Engineer: The target is a prolyl 4-hydroxylase alpha subunit Fe(2+) 2OG dioxygenase domain-containing protein from a marine metagenome, possibly a single domain of it: MINDNFLDIESFHKIQTKLLSEDIHWFYHNYTDNIYQDNNQFYFGHHFYELNRWTSPFAEILEPLLLKIKPVCIHSIRANLMARTNEIAESDFHSDLKEFIPDEDRLSQWTTAIFYINTNNGYTKLSDGTIVESKSNRLLTMSSNIEHLGTTCTDQKRRVVINLNYYL

The starting binder is a nanobody: EVQLVESGGGQVETGGSLRLSCQASGSISNPSFMAWFRQRPGKEREFVATIFFDEGDTTYGSSVKGRFTISRDNAKSTVYLQMNSLKPEDTAVYYCYAFRGLRYSWGQGTQVTVSS

Co-folded model of the target and the binder:
């Protein structure tokens, strides 16, 4: 499901400004979290929540997002940054929680969401072929069993999203 | 409501040291983390250091790493910022911050002035 203009503009700009600032730290990742795939793509991450703990001093910026989503349980929240490439590069299809929740019926009860921080020509592709364009202040929500991939962009310095996995 | 009270600010010469303290009280008595931020003249508030209460791990802003150390004293509900090798660029109002879930609070700020 796609929700455009998900946050009020002031709340969104606080999130966007922080994530695009020099004050936030980004960690390089050579590989995806799927250890069984040969993936030569890399990205930069900033973890807000993982392994049942808050992990970022900037967690406050998530407040308007989480107050609107109202998750019962949070599995993970991570910002991802993909640097510009000359041609759009697609990652491999994956589902974020598969290695943690291998039971398909339980996995399908969780929500994977992508919150888009900047408008660019990169996209998210769902396993059914659906293309979701990167548009500022858009929330994409899907059942966590749905496979998807992200891309780089060619028309901005970077593509930034917040990736959320939670239970309602 | 939580209250955060900073102390230990003041004036110091370049190369000197200061130790800031922050005492937490009220409803945020067991935060997920506490942190220091600062606001330099004409700049936005910026991250300085954090300490996570569950594992005791710390992170630092790039401009202060190696010079500043954050620590805590659980018995006193107090967090400290030891600032060594101070530079004029460290002149700022330093703010204590506490976060637990989506509940958070800022201190009033304490002025640090580093003279040339």
């Amino acid at each position: 499901m796609i929700n455009d203009n998900f946050l009020d503009i002031e709340s969104f700009h606080k999130i966007q400004t922080k994530l695009l600032s020099e004050d936030i730290h980004w960690f390089y990742h050579n590989y995806t979290d799927n250890i069984y795939q040969d993936n030569n793509q890399f990205y930069f991450g900033h973890h807000f929540y993982e392994l049942n703990r808050w992990t970022s001093p900037f967690a406050e910026i998530l407040e308007p997002l989480l107050l609107k989503i109202k998750p019962v349980c949070i599995h993970s929240i991570r910002a991802n940054l993909m640097a510009r490439t000359n041609e759009i590069a697609e990652s491999d299809f994956h589902s974020d929680l598969k290695e943690f929740i291998p039971d398909e019926d339980r996995l399908s009860q969780w929500t994977t969401a992508i919150f888009y921080i900047n408008t660019n020509n990169g996209y998210t592709k769902l396993s059914d072929g659906t293309i979701v364009e990167s548009k500022s202040n858009r929330l994409l929500t899907m059942s966590s069993n749905i496979e998807h991939l992200g891309t780089t962009c060619t028309d901005q310095k970077r593509r930034v999203v917040i990736n959320l996995n939670y239970y309602l | 409501e939580v209250q955060l009270v900073e102390s230990g600010g003041g004036q110091v010469e370049t190369g000197g040291s200061l130790r800031l303290s922050c005492q937490a009280s009220g409803s945020i008595s067991n935060p997920s983390f506490m942190a220091w931020f600062r606001q330099r003249p004409g700049k936005e508030r910026e991250f300085v250091a954090t300490i996570f209460f569950d594992e005791g791990d710390t992170t630092y802003g790039s401009s202060v790493k190696g010079r500043f150390t954050i620590s805590r004293d659980n018995a006193k509900s107090t967090v400290y910022l030891q600032m060594n090798s101070l530079k004029p660029e460290d002149t700022a109002v330093y703010y204590c911050y506490a976060f637990r879930g989506l509940r958070y609070s800022w201190g009033q700020g304490t002025q640090v002035t580093v003279s040339s």

With both chains numbered sequentially, where is the site?

Analyst: It spans the target's loop residues D23, H25 and R53 through F58, and its helical residues A59, E60, E63 and L66. The nanobody meets it with its CDRs and framework. Every structure and outcome here comes from a prediction model, with no binding measured.

Engineer: The first trial is Y97T in CDR3. The tyrosine packs against the target's E60 and hydrogen bonds to it. What happens?

Analyst: It is predicted to diminish binding sharply, and no reliable pose emerges. Threonine keeps a hydroxyl but is probably too short to reach E60.

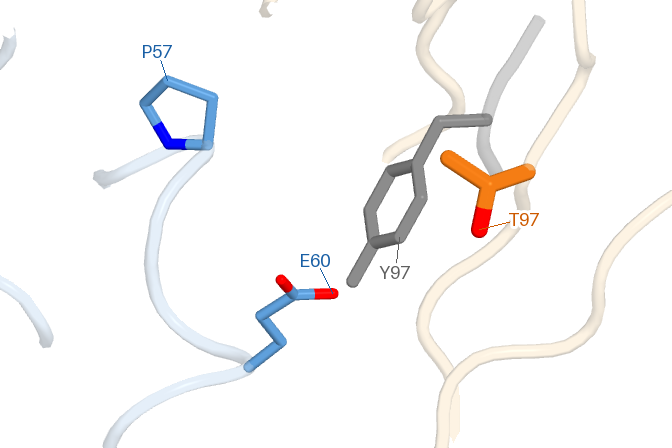
Y97T near the target's P57 and E60, with the old side chain gray, the new one orange and target residues blue. In every panel, a dashed line is a polar contact in that particular model; the text counts only contacts that most of the models share.

Engineer: What about S32H with F33L in CDR1? S32 grazes the target's W54, while F33 lies against its S56 and P57.

Analyst: Predicted binding falls steeply. H32 packs on W54, but L33 keeps only P57, and the binder's E55 leaves the target's R53. Losing the flat ring may be costly, though neither substitution is isolated.

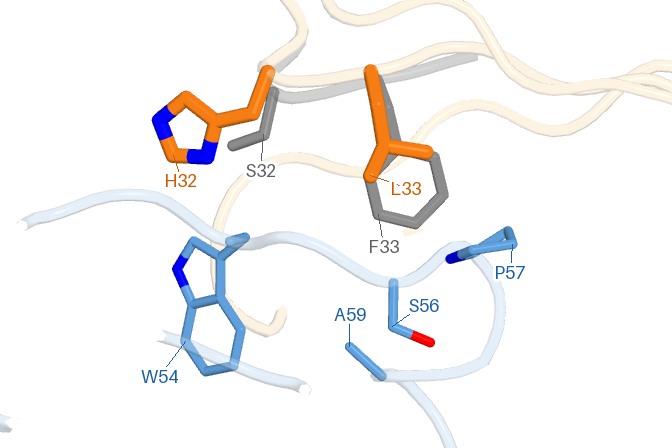
S32H and F33L with the target's W54, S56, P57 and A59.

Engineer: And R100Q? This CDR3 arginine has no stable contact with the target.

Analyst: Binding is predicted to stay about level. Glutamine makes no lasting contact either, which probably explains it, although the binder's S32 settles against the target's W54. The starting sequence remains the working design.

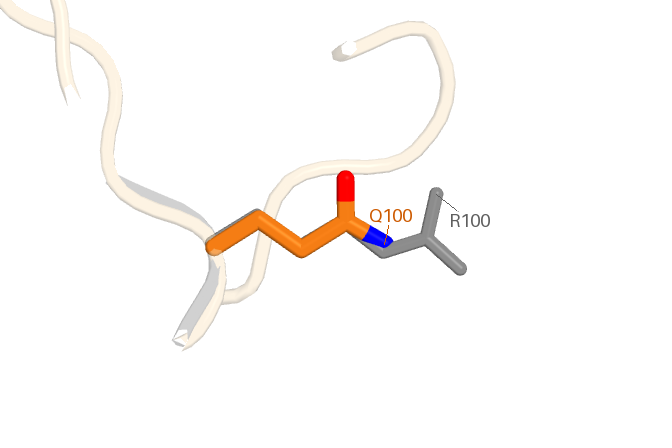
R100Q, with no target residue near enough to draw.

Engineer: In CDR2, D54 packs on the target's R53 and forms a salt bridge with it. How does D54S fare?

Analyst: It is predicted to diminish binding. Serine only brushes R53, and being neutral it cannot replace the charge pairing, the likely source of the loss.

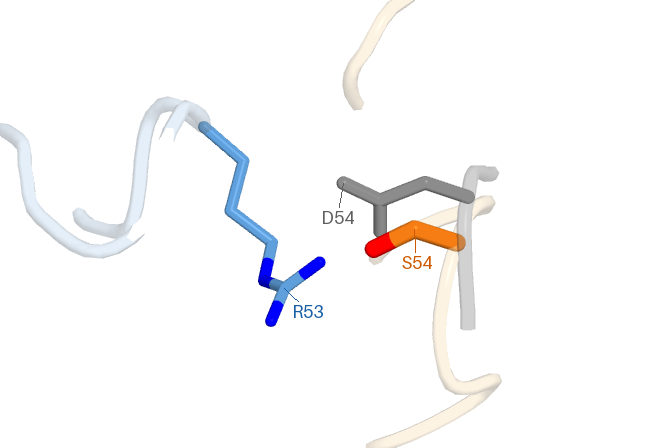
D54S beside the target's R53.

Engineer: Take F52Y with Y104P. In CDR2, F52 rests on the target's W54, T55 and S56. In CDR3, Y104 packs on the target's E60 and E63 and hydrogen bonds to E63.

Analyst: The pair is predicted to diminish binding greatly, leaving the pose uncertain. Proline removes the ring and hydroxyl and constrains the backbone, so it is a plausible cause, but this trial cannot separate the two.

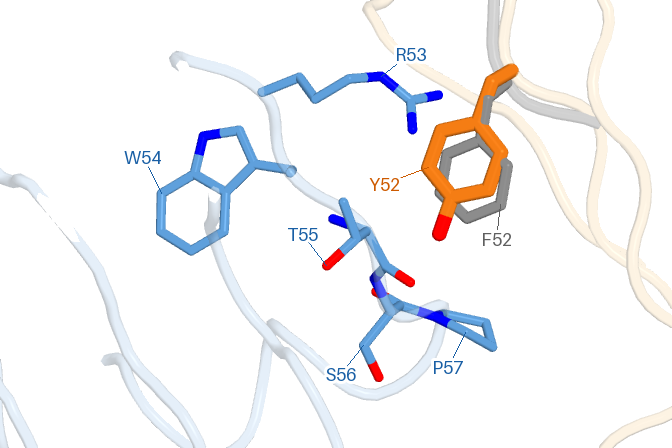
F52Y, overlaid on the working design's pose, with the target's R53 through P57.

Engineer: What does T59E do? That CDR2 threonine has no steady hold on the target.

Analyst: It is predicted to boost binding, and joins the working design. E59 lightly touches the target's T55 and P57, and the binder's S32 packs on the target's W54. Such modest contacts leave the gain largely unexplained.

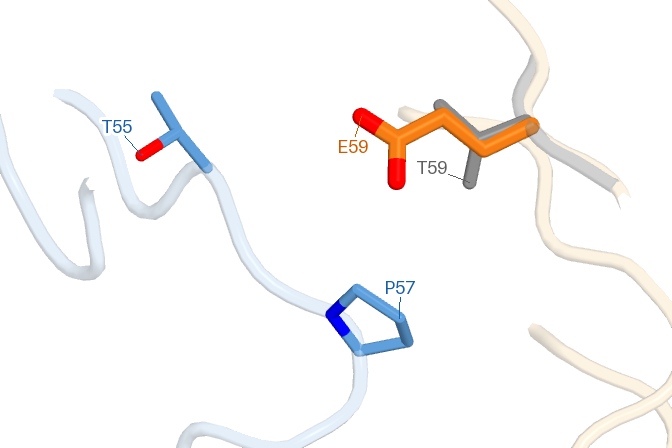
T59E near the target's T55 and P57.

Engineer: Next is D54T with Y104R, at the residues that bridge to the target's R53 and hydrogen bond to its E63, respectively.

Analyst: Predicted binding drops heavily, with no dependable pose. Arginine might seem suited to the target's glutamates, but any attraction apparently fails to offset losing both the tyrosine and the salt bridge.

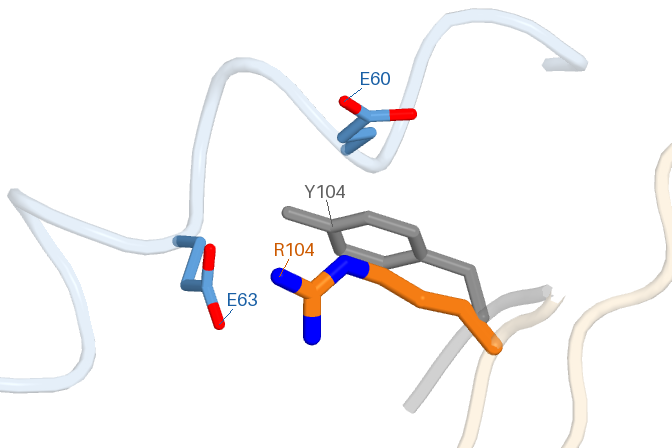
Y104R, overlaid on the working design's pose, with the target's E60 and E63.

Engineer: How about S32D with F52Y? S32 now packs on the target's W54, and F52 on its T55 and S56.

Analyst: Together they are predicted to boost binding, and both are kept. D32 still packs on W54. Y52 packs on T55 and hydrogen bonds to the backbone of T55 and S56, suggesting that the added hydroxyl suits this loop, though D32 may contribute. It also points toward Y104P as the earlier problem.

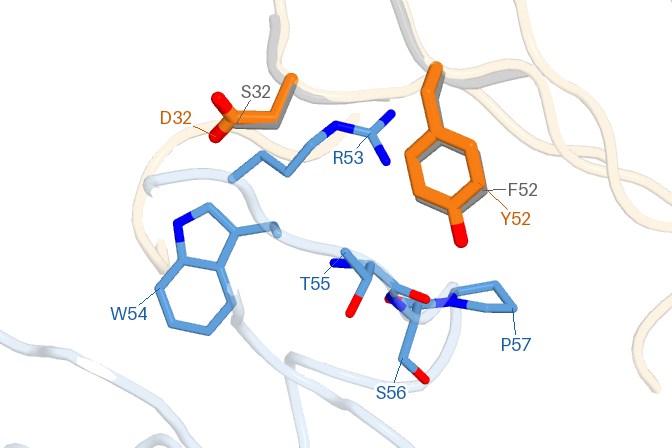
S32D and F52Y along the target's R53 through P57.

Engineer: Consider E55L in CDR2 with G101N in CDR3. E55 just skims the target's R53, and G101 its W54.

Analyst: A boost in binding is predicted, so the working design takes both. L55 packs on R53, plausibly along the arginine's hydrocarbon stem, and N101 hydrogen bonds to W54. Each firms up a marginal contact, but their shares are unknown.

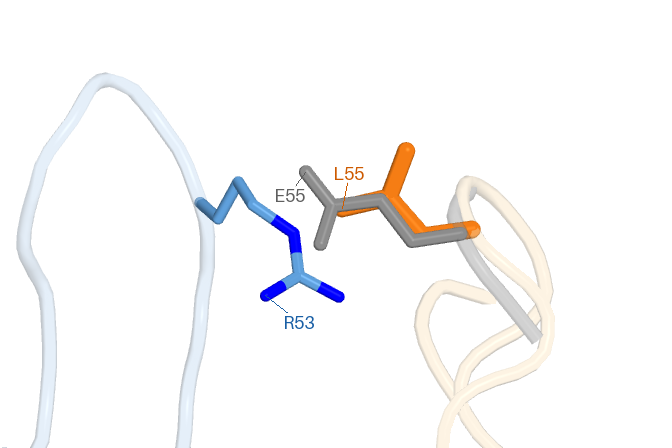
E55L beside the target's R53.

Engineer: And F33R, replacing the ring against the target's S56 and P57?

Analyst: That is predicted to diminish binding severely, and the model finds no convincing pose. Aromatic rings stack well on proline, and a flexible, charged side chain is probably a poor substitute.

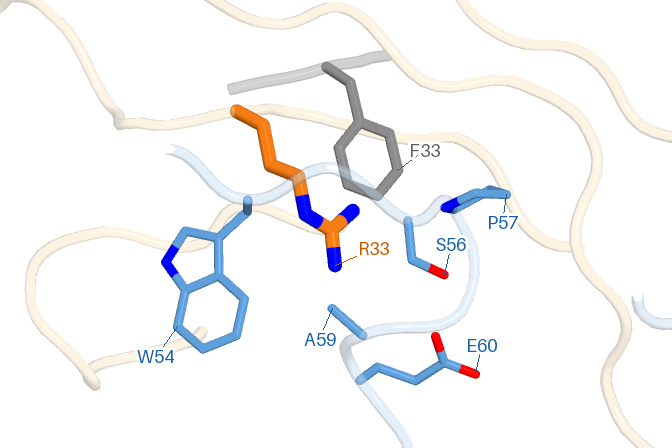
F33R with the target's W54, S56, P57, A59 and E60.

Engineer: What of F99A with Y104K in CDR3? F99 contacts the target's W54, A59 and E60. Y104 packs on E60 and hydrogen bonds to E63.

Analyst: The predicted loss of binding is large, again without a trustworthy pose. Removing both rings likely strips much of the packing along the helix, which lysine's charge does not appear to make up for.

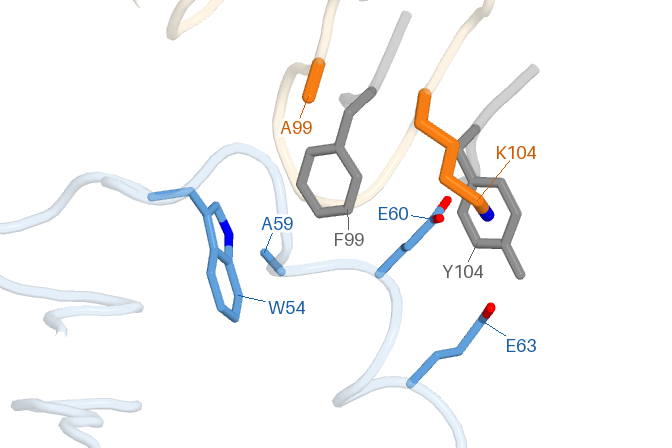
F99A and Y104K with the target's W54, A59, E60 and E63.

Engineer: Now F33I with L55F. F33 sits on the target's S56 and P57, and L55 on its R53.

Analyst: These are predicted to diminish binding substantially. F55 still packs on R53, but I33 trades S56 and P57 for W54, and the binder's Y52 loses its hydrogen bond to S56. Hydrophobicity alone seems insufficient at position 33, though F55 could share the blame.

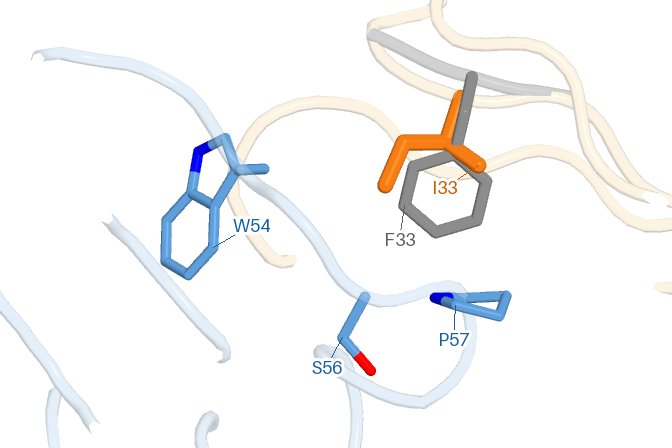
F33I with the target's W54, S56 and P57.

Engineer: How does F99H do, given that the phenylalanine touches the target's W54, A59 and E60?

Analyst: Binding is predicted to diminish. H99 retains W54 and A59 but loses E60. The smaller, more polar ring probably fills this space less well.

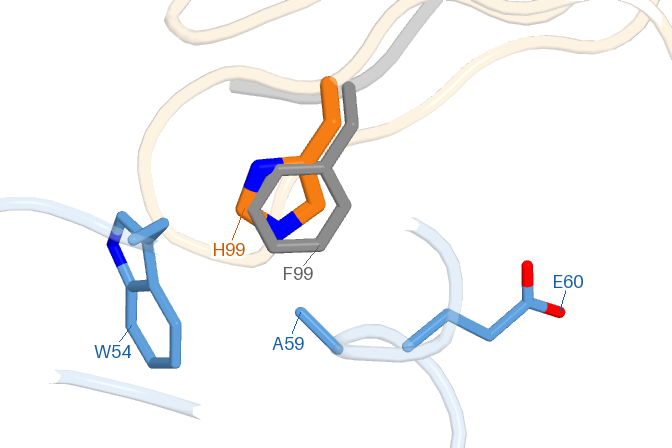
F99H with the target's W54, A59 and E60.

Engineer: What about D54S with N101Y? D54 forms its salt bridge with the target's R53, and N101 its hydrogen bond with the target's W54.

Analyst: The combination is predicted to diminish binding. S54 hardly reaches R53, and Y101 packs on W54 and L66 without the hydrogen bond. The binder's L102 shifts from those two residues to the target's L67. Since D54S was unfavorable alone, the effect of Y101 is unclear.

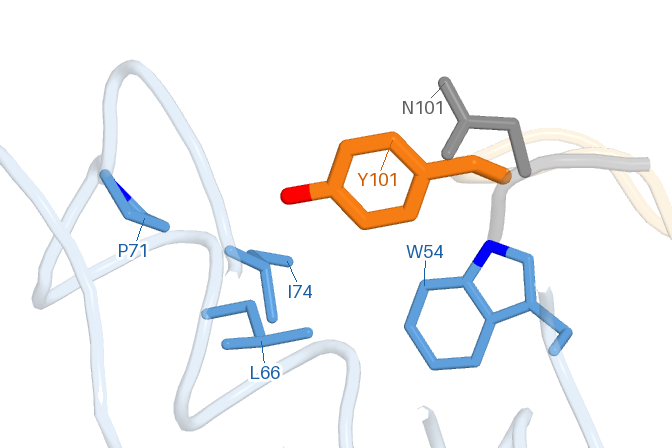
N101Y with the target's W54, L66, P71 and I74.

Engineer: Then Y52F with Y97T? Y52 hydrogen bonds to the backbone of the target's T55 and S56, and Y97 to its E60.

Analyst: A steep decline in binding is predicted. F52 packs on W54, T55 and S56 without those bonds, and T97 has no stable contact. The binder's W106 picks up E60, apparently without compensating. Y97T alone was very damaging earlier, so it could account for much of this.

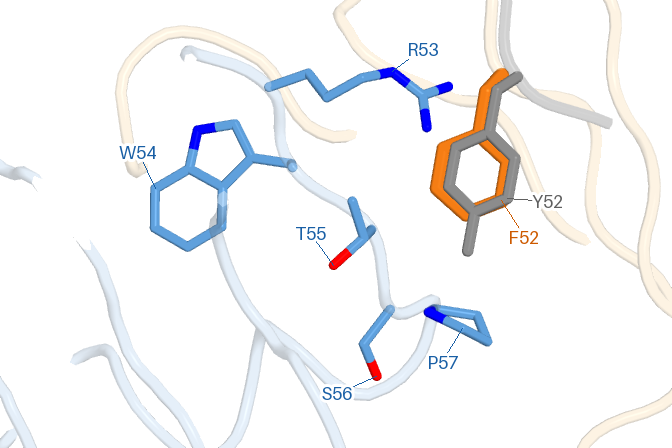
Y52F along the target's R53 through P57.

Engineer: Which design comes out best overall?

Analyst: The one carrying S32D, F52Y, E55L, T59E and G101N, which has a confidently modelled interface and is predicted to bind far better than the start: EVQLVESGGGQVETGGSLRLSCQASGSISNPDFMAWFRQRPGKEREFVATIYFDLGDTEYGSSVKGRFTISRDNAKSTVYLQMNSLKPEDTAVYYCYAFRNLRYSWGQGTQVTVSS

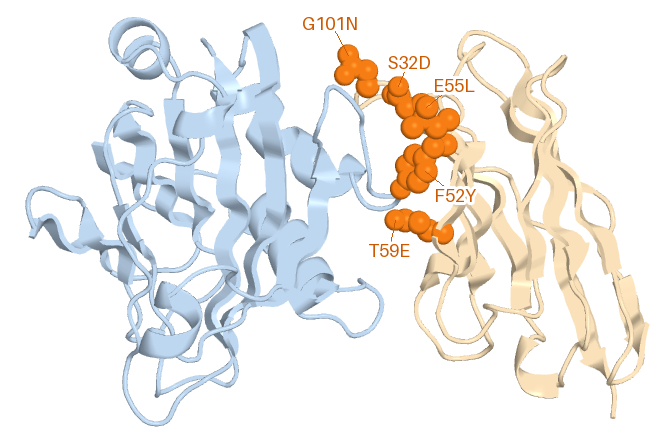
The final complex, target pale blue and binder pale orange, with side chains that differ from the start as orange spheres.

Engineer: So what does this target want from a binder?

Analyst: The predictions favor aromatic rings along its loop and helix: the binder's F33 on S56 and P57, F99 on W54 and A59, and Y97 and Y104 hydrogen bonding to E60 and E63. Framework F37 and F47 cover the target's F58, and L102 meets its L66, though none of these three was varied.

Around the target's R53, they favor the binder's acidic D54, with D57 also forming a salt bridge and L55 packing alongside. The binder's Y52 and N101 add hydrogen bonds to the loop, although they and L55 and D32 were favored only in pairs. E59 helps for unclear reasons, and position 100 tolerates glutamine.

They argue against shortening Y97, neutralizing D54, or replacing F33 or F99. Every variant lacking Y104 also fares badly, always with a second substitution, so a positive charge facing the target's glutamates appears a poor trade for that tyrosine.